User: The target is the cell envelope integrity protein TolA from Phyllobacteriaceae, or possibly one domain of it: MKSGAALPAMAGAVFIAAIGQSNAASLNTMNDVGTAIQACWTPPADAGNSTVTLSFSFKRDGTLIGPPKPTAIKVAGDEKARQAFVDAATAALRNCLPLSFSPALAKGIAGNVFTLQFKSPKQ

The starting design is a 63-residue minibinder: DEVLRRYRYRDSNGNIYYIEVRRVRDRGRDFRDIELRDADGDLLLMVRVRAEDNPEPFFRPDD

The two are predicted to dock like this:
Amino acid sequence: MKSGAALPAMAGAVFIAAIGQSNAASLNTMNDVGTAIQACWTPPADAGNSTVTLSFSFKRDGTLIGPPKPTAIKVAGDEKARQAFVDAATAALRNCLPLSFSPALAKGIAGNVFTLQFKSPKQ
Amino acid sequence: DEVLRRYRYRDSNGNIYYIEVRRVRDRGRDFRDIELRDADGDLLLMVRVRAEDNPEPFFRPDD
């Protein structure tokens, strides 16, 4: 989330409360969408260097059109580990919705296919 | 496949991101892949849109 390292203190606590009212934060760009979904992501423990790529589409209201489809699965371990990683990524995506799109972004979102990569942490 | 556009973004923490618009043909149809990458080149997010659709809303920072 981009609110982390830079001082949010260019606005006092009062600004945070006031801004959160009728102009709740809307996602403006692809970076905002990716960051929002990744904030819901909790990789399974001991997943090693694993990735799953999900393909999906949004409605304008921030919900999915149909179920997400895994299009690439590179998960360390056996078939049970692979399925657990896929399930975790799918749950992360579903639990993060609905997203709140800005009007400009919403116009580009509907019906288009997104691909998002979920990775175990490399640190 | 051909990169048609490349935008660079800097977030409030100074992190650099790239959005690349790539021409892709898939199953006889013409698409644009709009790819978000970090400074290391890792793909973070991609959306595939039809060539006739407007990709602009995906990479403008504000409305």
């Amino acid at each position: 989330m981009k609110s982390g390292a830079a001082l949010p203190a260019m606005a006092g606590a009062v600004f945070i409360a006031a801004i959160g009212q009728s102009n709740a934060a809307s996602l403006n760009t692809m970076n905002d969408v990716g960051t929002a979904i990744q904030a819901c992501w909790t990789p399974p423990a001991d997943a090693g260097n694993s990735t799953v790529t999900l393909s999906f589409s949004f409605k304008r209201d921030g919900t999915l059109i149909g179920p997400p489809k895994p299009t690439a699965i590179k998960v360390a371990g056996d078939e049970k580990a692979r399925q657990a990683f896929v399930d975790a990524a799918t749950a992360a995506l579903r639990n993060c919705l609905p997203l709140s799109f800005s009007p400009a972004l919403a116009k580009g979102i509907a019906g288009n296919v997104f691909t998002l990569q979920f990775k175990s942490p490399k640190q | 496949d051909e990169v048609l556009r490349r935008y660079r973004y800097r977030d409030s923490n100074g992190n650099i991101y790239y959005i690349e618009v790539r021409r892709v043909r898939d199953r006889g149809r013409d698409f644009r892949d709009i790819e978000l990458r970090d400074a290391d080149g890792d793909l973070l997010l991609m959306v595939r849109v039809r060539a006739e659709d407007n990709p602009e809303p995906f990479f403008r920072p504000d409305d």

What does the site look like?

Model: It combines a strand, Val113 to Lys119, with helical stretches around Met30 to Gln38 and Ala104 to Ile109. The target's loops add Asn28, Thr29 and Asn112. The starting binder has no reliable placement on it. Every structure and binding outcome here is computed, not measured.

User: Round 1 combines L36E, in binder strand 3, with R48F, in strand 4. Neither old residue has assignable contacts. Would this variant be a predicted improvement on the start?

Model: No, a setback, so the start remains the parent, the design on which replacements are made. The variant cannot be placed reliably either, and the two effects cannot be separated.

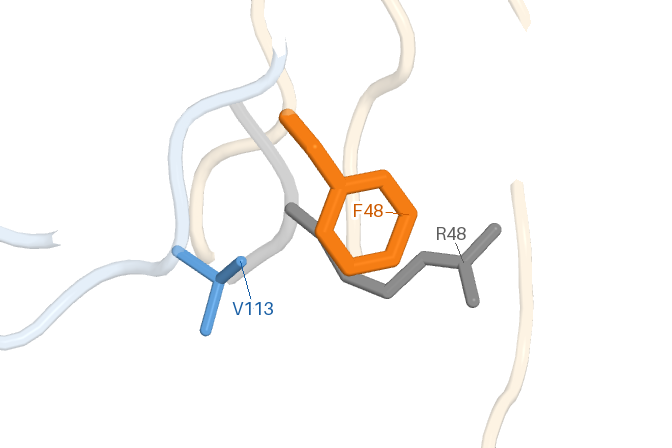
R48F near target Val113, with the old side chain gray, the new one orange and target residues blue. Only one of the repeated predictions is pictured each time, with dashes for its possible hydrogen bonds; a bond that most other predictions lack is treated as absent in the text.

User: Round 2 is M46Y, at a strand 4 methionine whose partners are unknown. Is it expected to strengthen the grip?

Model: No, it weakens the predicted grip. Tyrosine is bulkier and stiffer than methionine, but with the pose still uncertain, no contact explains the loss.

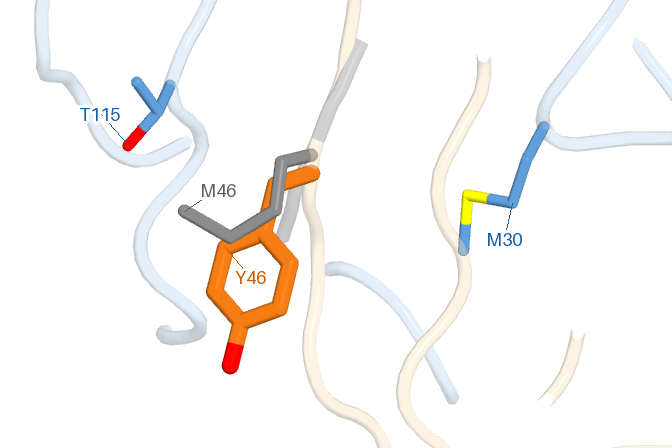
M46Y beside target Met30 and Thr115.

User: Round 3 reverses a charge with R60E, in a binder loop with no defined contacts. Would the modelled complex be more or less stable?

Model: Less stable. There is still no dependable pose, so the result suggests only that a negative charge suits this position less than a positive one.

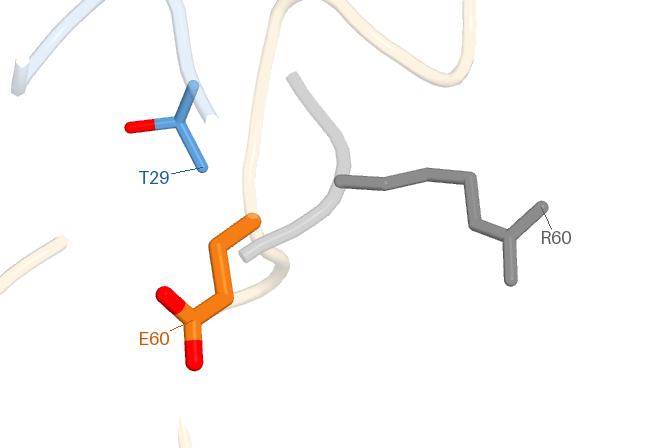
R60E near target Thr29.

User: Round 4 returns to the binder's unplaced Met46 with M46D. Would that improve on the parent?

Model: No, it is a predicted setback, again without a settled pose. Aspartate is a poor strand former, and since tyrosine also loses, this position may prefer a flexible, nonpolar side chain.

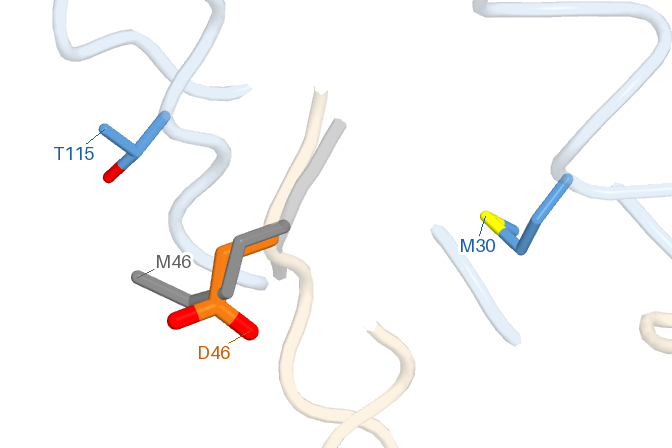
M46D with target Met30 and Thr115.

User: Round 5 tries R60V at the loop arginine, whose contacts remain undefined. Would it tighten the binder's hold?

Model: Yes, it strengthens predicted binding, and this variant becomes the parent. The binder now takes a definite pose, although its Val60 makes no lasting target contact. Valine outperforms both arginine and glutamate, so the benefit may come from removing a long, charged side chain.

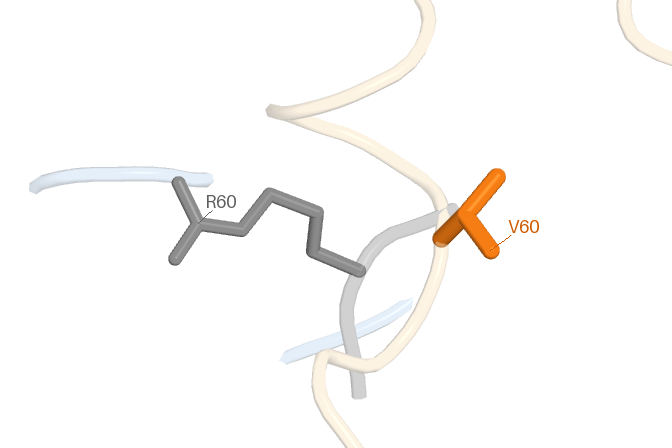
R60V, with no target residue close enough to draw.

User: Round 6 pairs R6Y with V49F. Binder Arg6, in strand 1, has no consistent target partner, while Val49, in strand 4, rests against target Asn112. Would the complex gain or lose stability?

Model: It is predicted to be far less stable, and the pose becomes uncertain. Phenylalanine may be too large for the valine's space, but R6Y could also contribute.

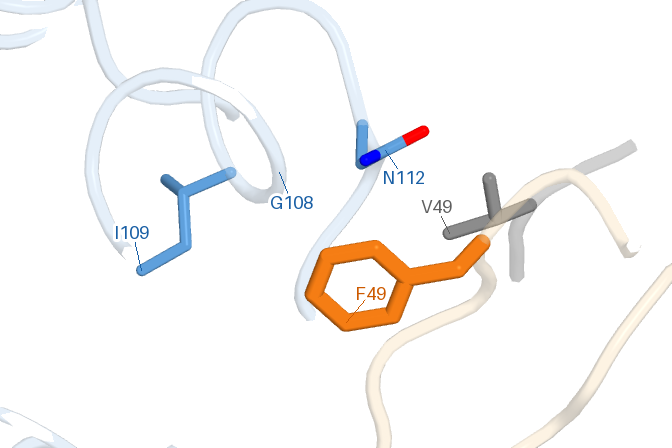
V49F among target Gly108, Ile109 and Asn112.

User: Round 7 is L44V. Binder Leu44, in strand 4, forms a backbone hydrogen bond with the backbone of target Gln117. Would this be a better design?

Model: No, a large predicted setback, with no reliable placement. Valine offers the same backbone groups, so that bond does not explain the result. Branching closer to the backbone might disturb the local fit.

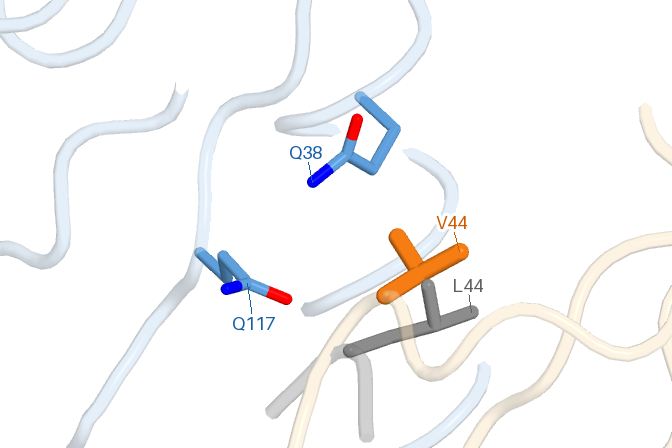
L44V near target Gln38 and Gln117.

User: Round 8 combines L44A and L45V. Binder Leu44 pairs with target Gln117, and its neighbour Leu45 nestles among target Met30, Val33, Phe114 and Leu116. Would the grip strengthen?

Model: No, the computed grip is much weaker, and the pose is no longer dependable. Shortening Leu45 plausibly leaves a hydrophobic pocket underfilled, although position 44 is already sensitive on its own and may share the blame.

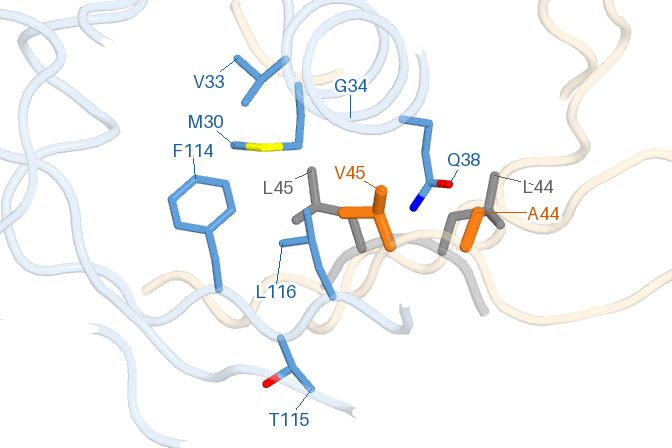
L45V and L44A, with target residues including Met30, Val33, Phe114 and Leu116.

User: Round 9 is V47L, in strand 4, where the valine lies against target Met30, Asn112 and Phe114. More or less stable?

Model: Far less stable in the prediction, with no trustworthy pose. Leucine is also hydrophobic, so shape probably matters: valine is shorter, and its beta-branching suits a strand.

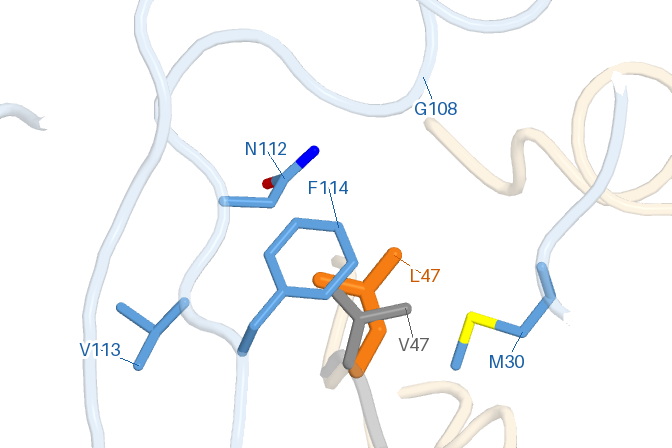
The V47L variant laid onto the parent's pose, near target residues including Met30, Asn112 and Phe114.

User: Round 10 brings Y17N and L43N. Binder Tyr17, in strand 2, leans on target Asn31, and Leu43, in a loop, only grazes target Gln117. Would swapping the parent for this variant help?

Model: Yes, a predicted improvement, and both replacements carry forward. Binder Asn17 hydrogen-bonds to target Asn31, which binder Ile19 now also touches, while Asn43 still just brushes Gln117. The binder loses the packing of Leu36 against target Met30 and of Met46 against Thr115, plus the backbone bond from Arg48 to target Val113. The new pairing of amides may outweigh those losses, but this round alone cannot assign credit.

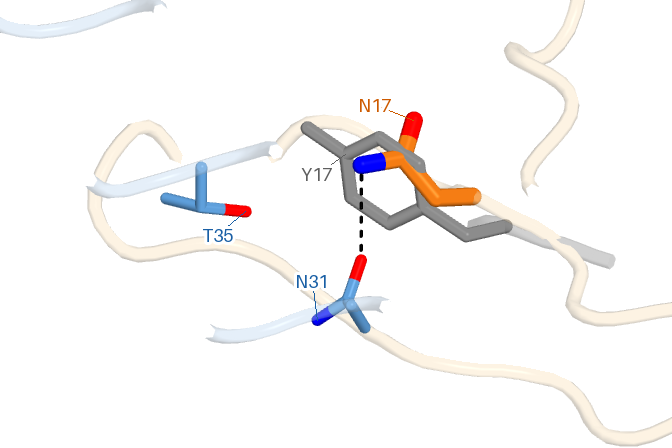
Y17N beside target Asn31 and Thr35.

User: Round 11 applies N43L, restoring leucine where the binder's loop skims target Gln117. Would binding strengthen?

Model: Yes, predicted binding strengthens greatly, giving a new parent. Leu43 itself still hardly reaches Gln117, but binder Leu45 now meets target Gly34, Met46 regains Thr115, and Pro61 settles against Thr29. Leucine may help seat the adjoining strand. This design differs from the round 5 parent only by Y17N, which isolates that replacement as beneficial.

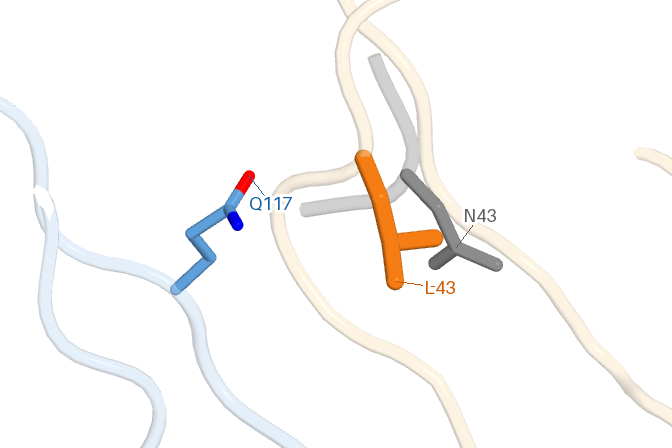
N43L next to target Gln117.

User: Round 12 joins V47L with F58Y. Binder Val47 contacts target Met30, Asn112 and Phe114, while Phe58, in the binder's helix, covers target Ala104, Lys107 and Gly108. How would stability change?

Model: The modelled complex is far less stable, and its pose is unresolved. V47L does similar damage alone on an earlier parent, so it could account for this, leaving the tyrosine's effect unclear.

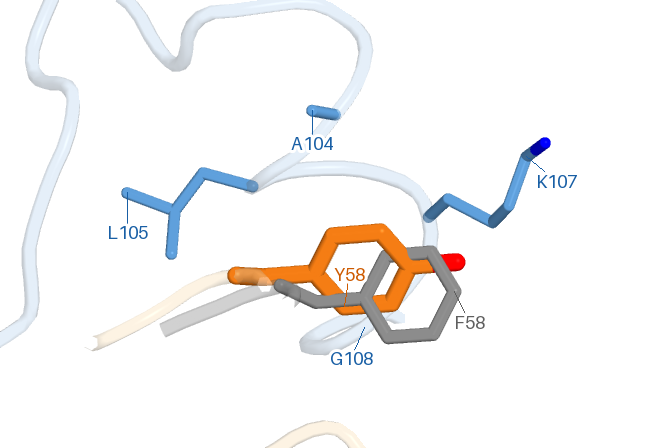
F58Y with target Ala104, Leu105, Lys107 and Gly108.

User: Round 13 has L45M and F58V. Binder Leu45 sits among target Met30, Val33, Gly34, Phe114 and Leu116, and Phe58 lies along target Ala104, Lys107 and Gly108. Would this improve on the parent?

Model: No, a predicted setback. Met45 keeps the leucine's partners, but Val58 trades the ring's partners for target Leu105, and binder Met46 stops packing against Thr115. Lost aromatic coverage is a plausible cause, though methionine's extra flexibility could also cost something.

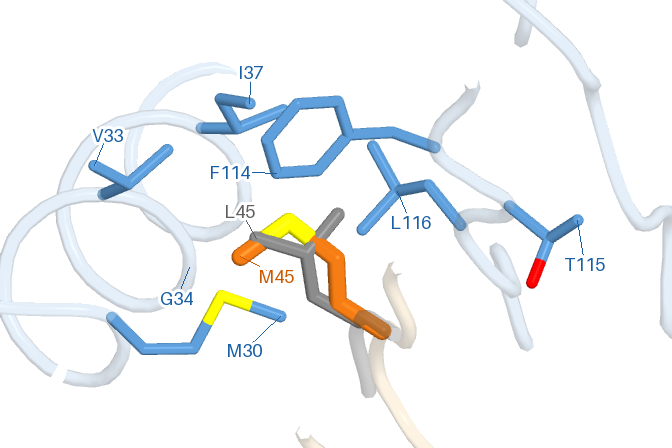
L45M amid target residues including Met30, Val33, Gly34, Phe114 and Leu116.

User: Round 14 is F59I, in the binder's helix. Phe59 shares a backbone hydrogen bond with target Met30 and fits against Met30, Leu105, Gly108, Ile109 and Phe114. Would isoleucine grip more firmly?

Model: No, the predicted grip weakens sharply. Ile59 merely grazes target Thr29. Binder Phe58 takes over the backbone bond and packing with Met30, which binder Leu36 also reaches. The salt bridge from binder Asp38 to target Lys119 disappears, as do the contacts of Leu45 with Gly34 and Val49 with Asn112. Isoleucine apparently cannot fill the ring's pocket, and the interface shifts.

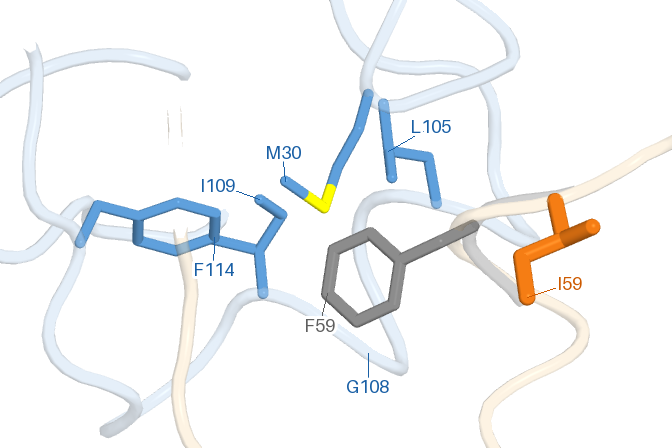
F59I with target Met30, Leu105, Gly108, Ile109 and Phe114.

User: Round 15 is V60R, returning arginine to the loop where valine has no persistent target contact. Would the complex be more or less stable?

Model: Much less stable, as computed. Arg60 only brushes target Asn28 and Thr29. Binder Tyr9 gains Thr29, but Leu36 and Leu45 leave target Gly34, and Phe58 leaves Ala104. Together with rounds 3 and 5, this suggests that a long, charged side chain here unsettles packing elsewhere.

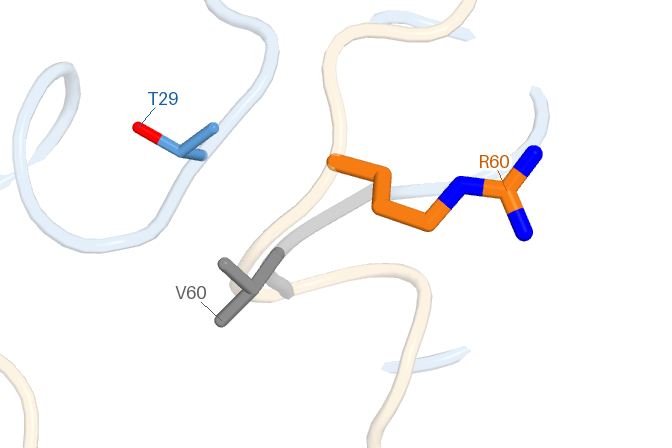
V60R near target Thr29.

User: Round 16 combines R48V and F58Y. Binder Arg48, in strand 4, lightly touches target Asn112 and Val113, and Phe58 rests on target Ala104, Lys107 and Gly108. Would the variant be a step up?

Model: No, a predicted step back. Both new residues keep the old partners, yet binder Asp38 loses its salt bridge to target Lys119, and Val47 loses Asn112. The local contacts do not explain this, and neither replacement can be singled out.

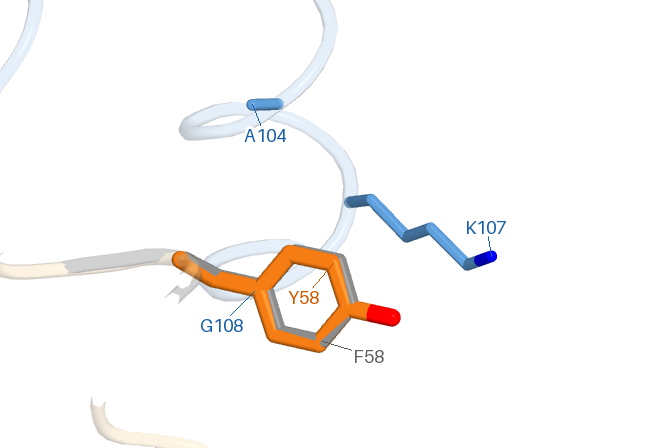
F58Y against target Ala104, Lys107 and Gly108.

User: Round 17 is F59Y, adding a hydroxyl to the binder ring enclosed by target Met30, Leu105, Gly108, Ile109 and Phe114. Would it strengthen the grip?

Model: No, predicted binding is far weaker. Tyr59 is left skimming target Thr29, and binder Phe58 again takes over the backbone bond to Met30. Binder Leu36 trades target Gly34 for Met30, Leu45 also loses Gly34, and Pro57 replaces Phe58 against Ala104. The nonpolar pocket probably cannot accommodate a hydroxyl. Given the isoleucine result, it seems to need both the shape and the nonpolar character of phenylalanine.

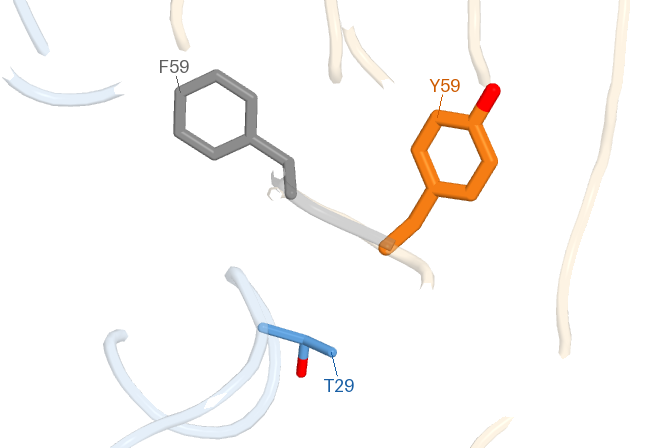
F59Y near target Thr29, with the old binder laid onto the new pose.

User: Which design comes out best, and what does this target want from a binder?

Model: The round 11 design, carrying Y17N and R60V, has a confidently modelled interface and is predicted to bind far better than the start.

Its sequence is: DEVLRRYRYRDSNGNINYIEVRRVRDRGRDFRDIELRDADGDLLLMVRVRAEDNPEPFFVPDD

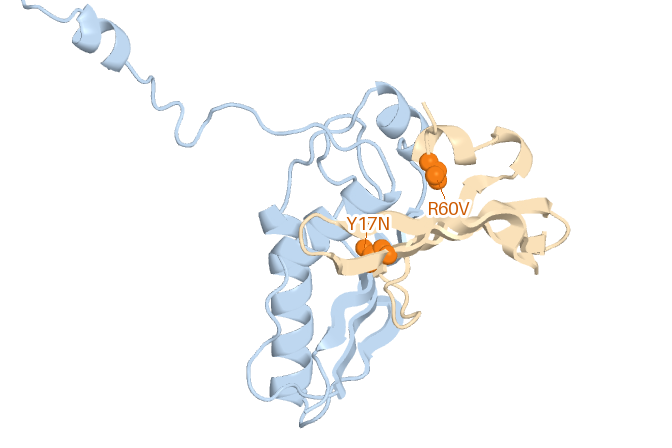
The whole final complex, with the target pale blue, the binder pale orange and the side chains changed by Y17N and R60V as orange spheres.

The predictions favor a binder strand that pairs with the target's strand, through backbone bonds from Leu44 to target Gln117 and Met46 to target Thr115. Its hydrophobic side chains appear to need a close fit: leucine at 45 and compact valine at 47, both against target Met30 and Phe114, with Val49 beside target Asn112. From the binder's helix, Phe59 fills the nonpolar pocket between target Met30, Leu105, Ile109 and Phe114, while Phe58 covers the adjacent helical surface.

Around that core, they favor a small hydrogen-bonding residue, asparagine, at binder position 17, facing target Asn31. Binder Tyr9, Ile19, Ile34 and Leu36 pack along the same target helix, and acidic Asp38 and Asp42 pair with target Lys119. Binder Leu43 and Val60 show that nonpolar residues can matter with little or no direct contact.

The predictions argue against arginine or glutamate at binder position 60, asparagine at 43, valine at 44, tyrosine or aspartate at 46, leucine at 47, and isoleucine or tyrosine at 59. The case for keeping Leu45, Val49 and Phe58 is less certain, because each is changed only alongside another residue.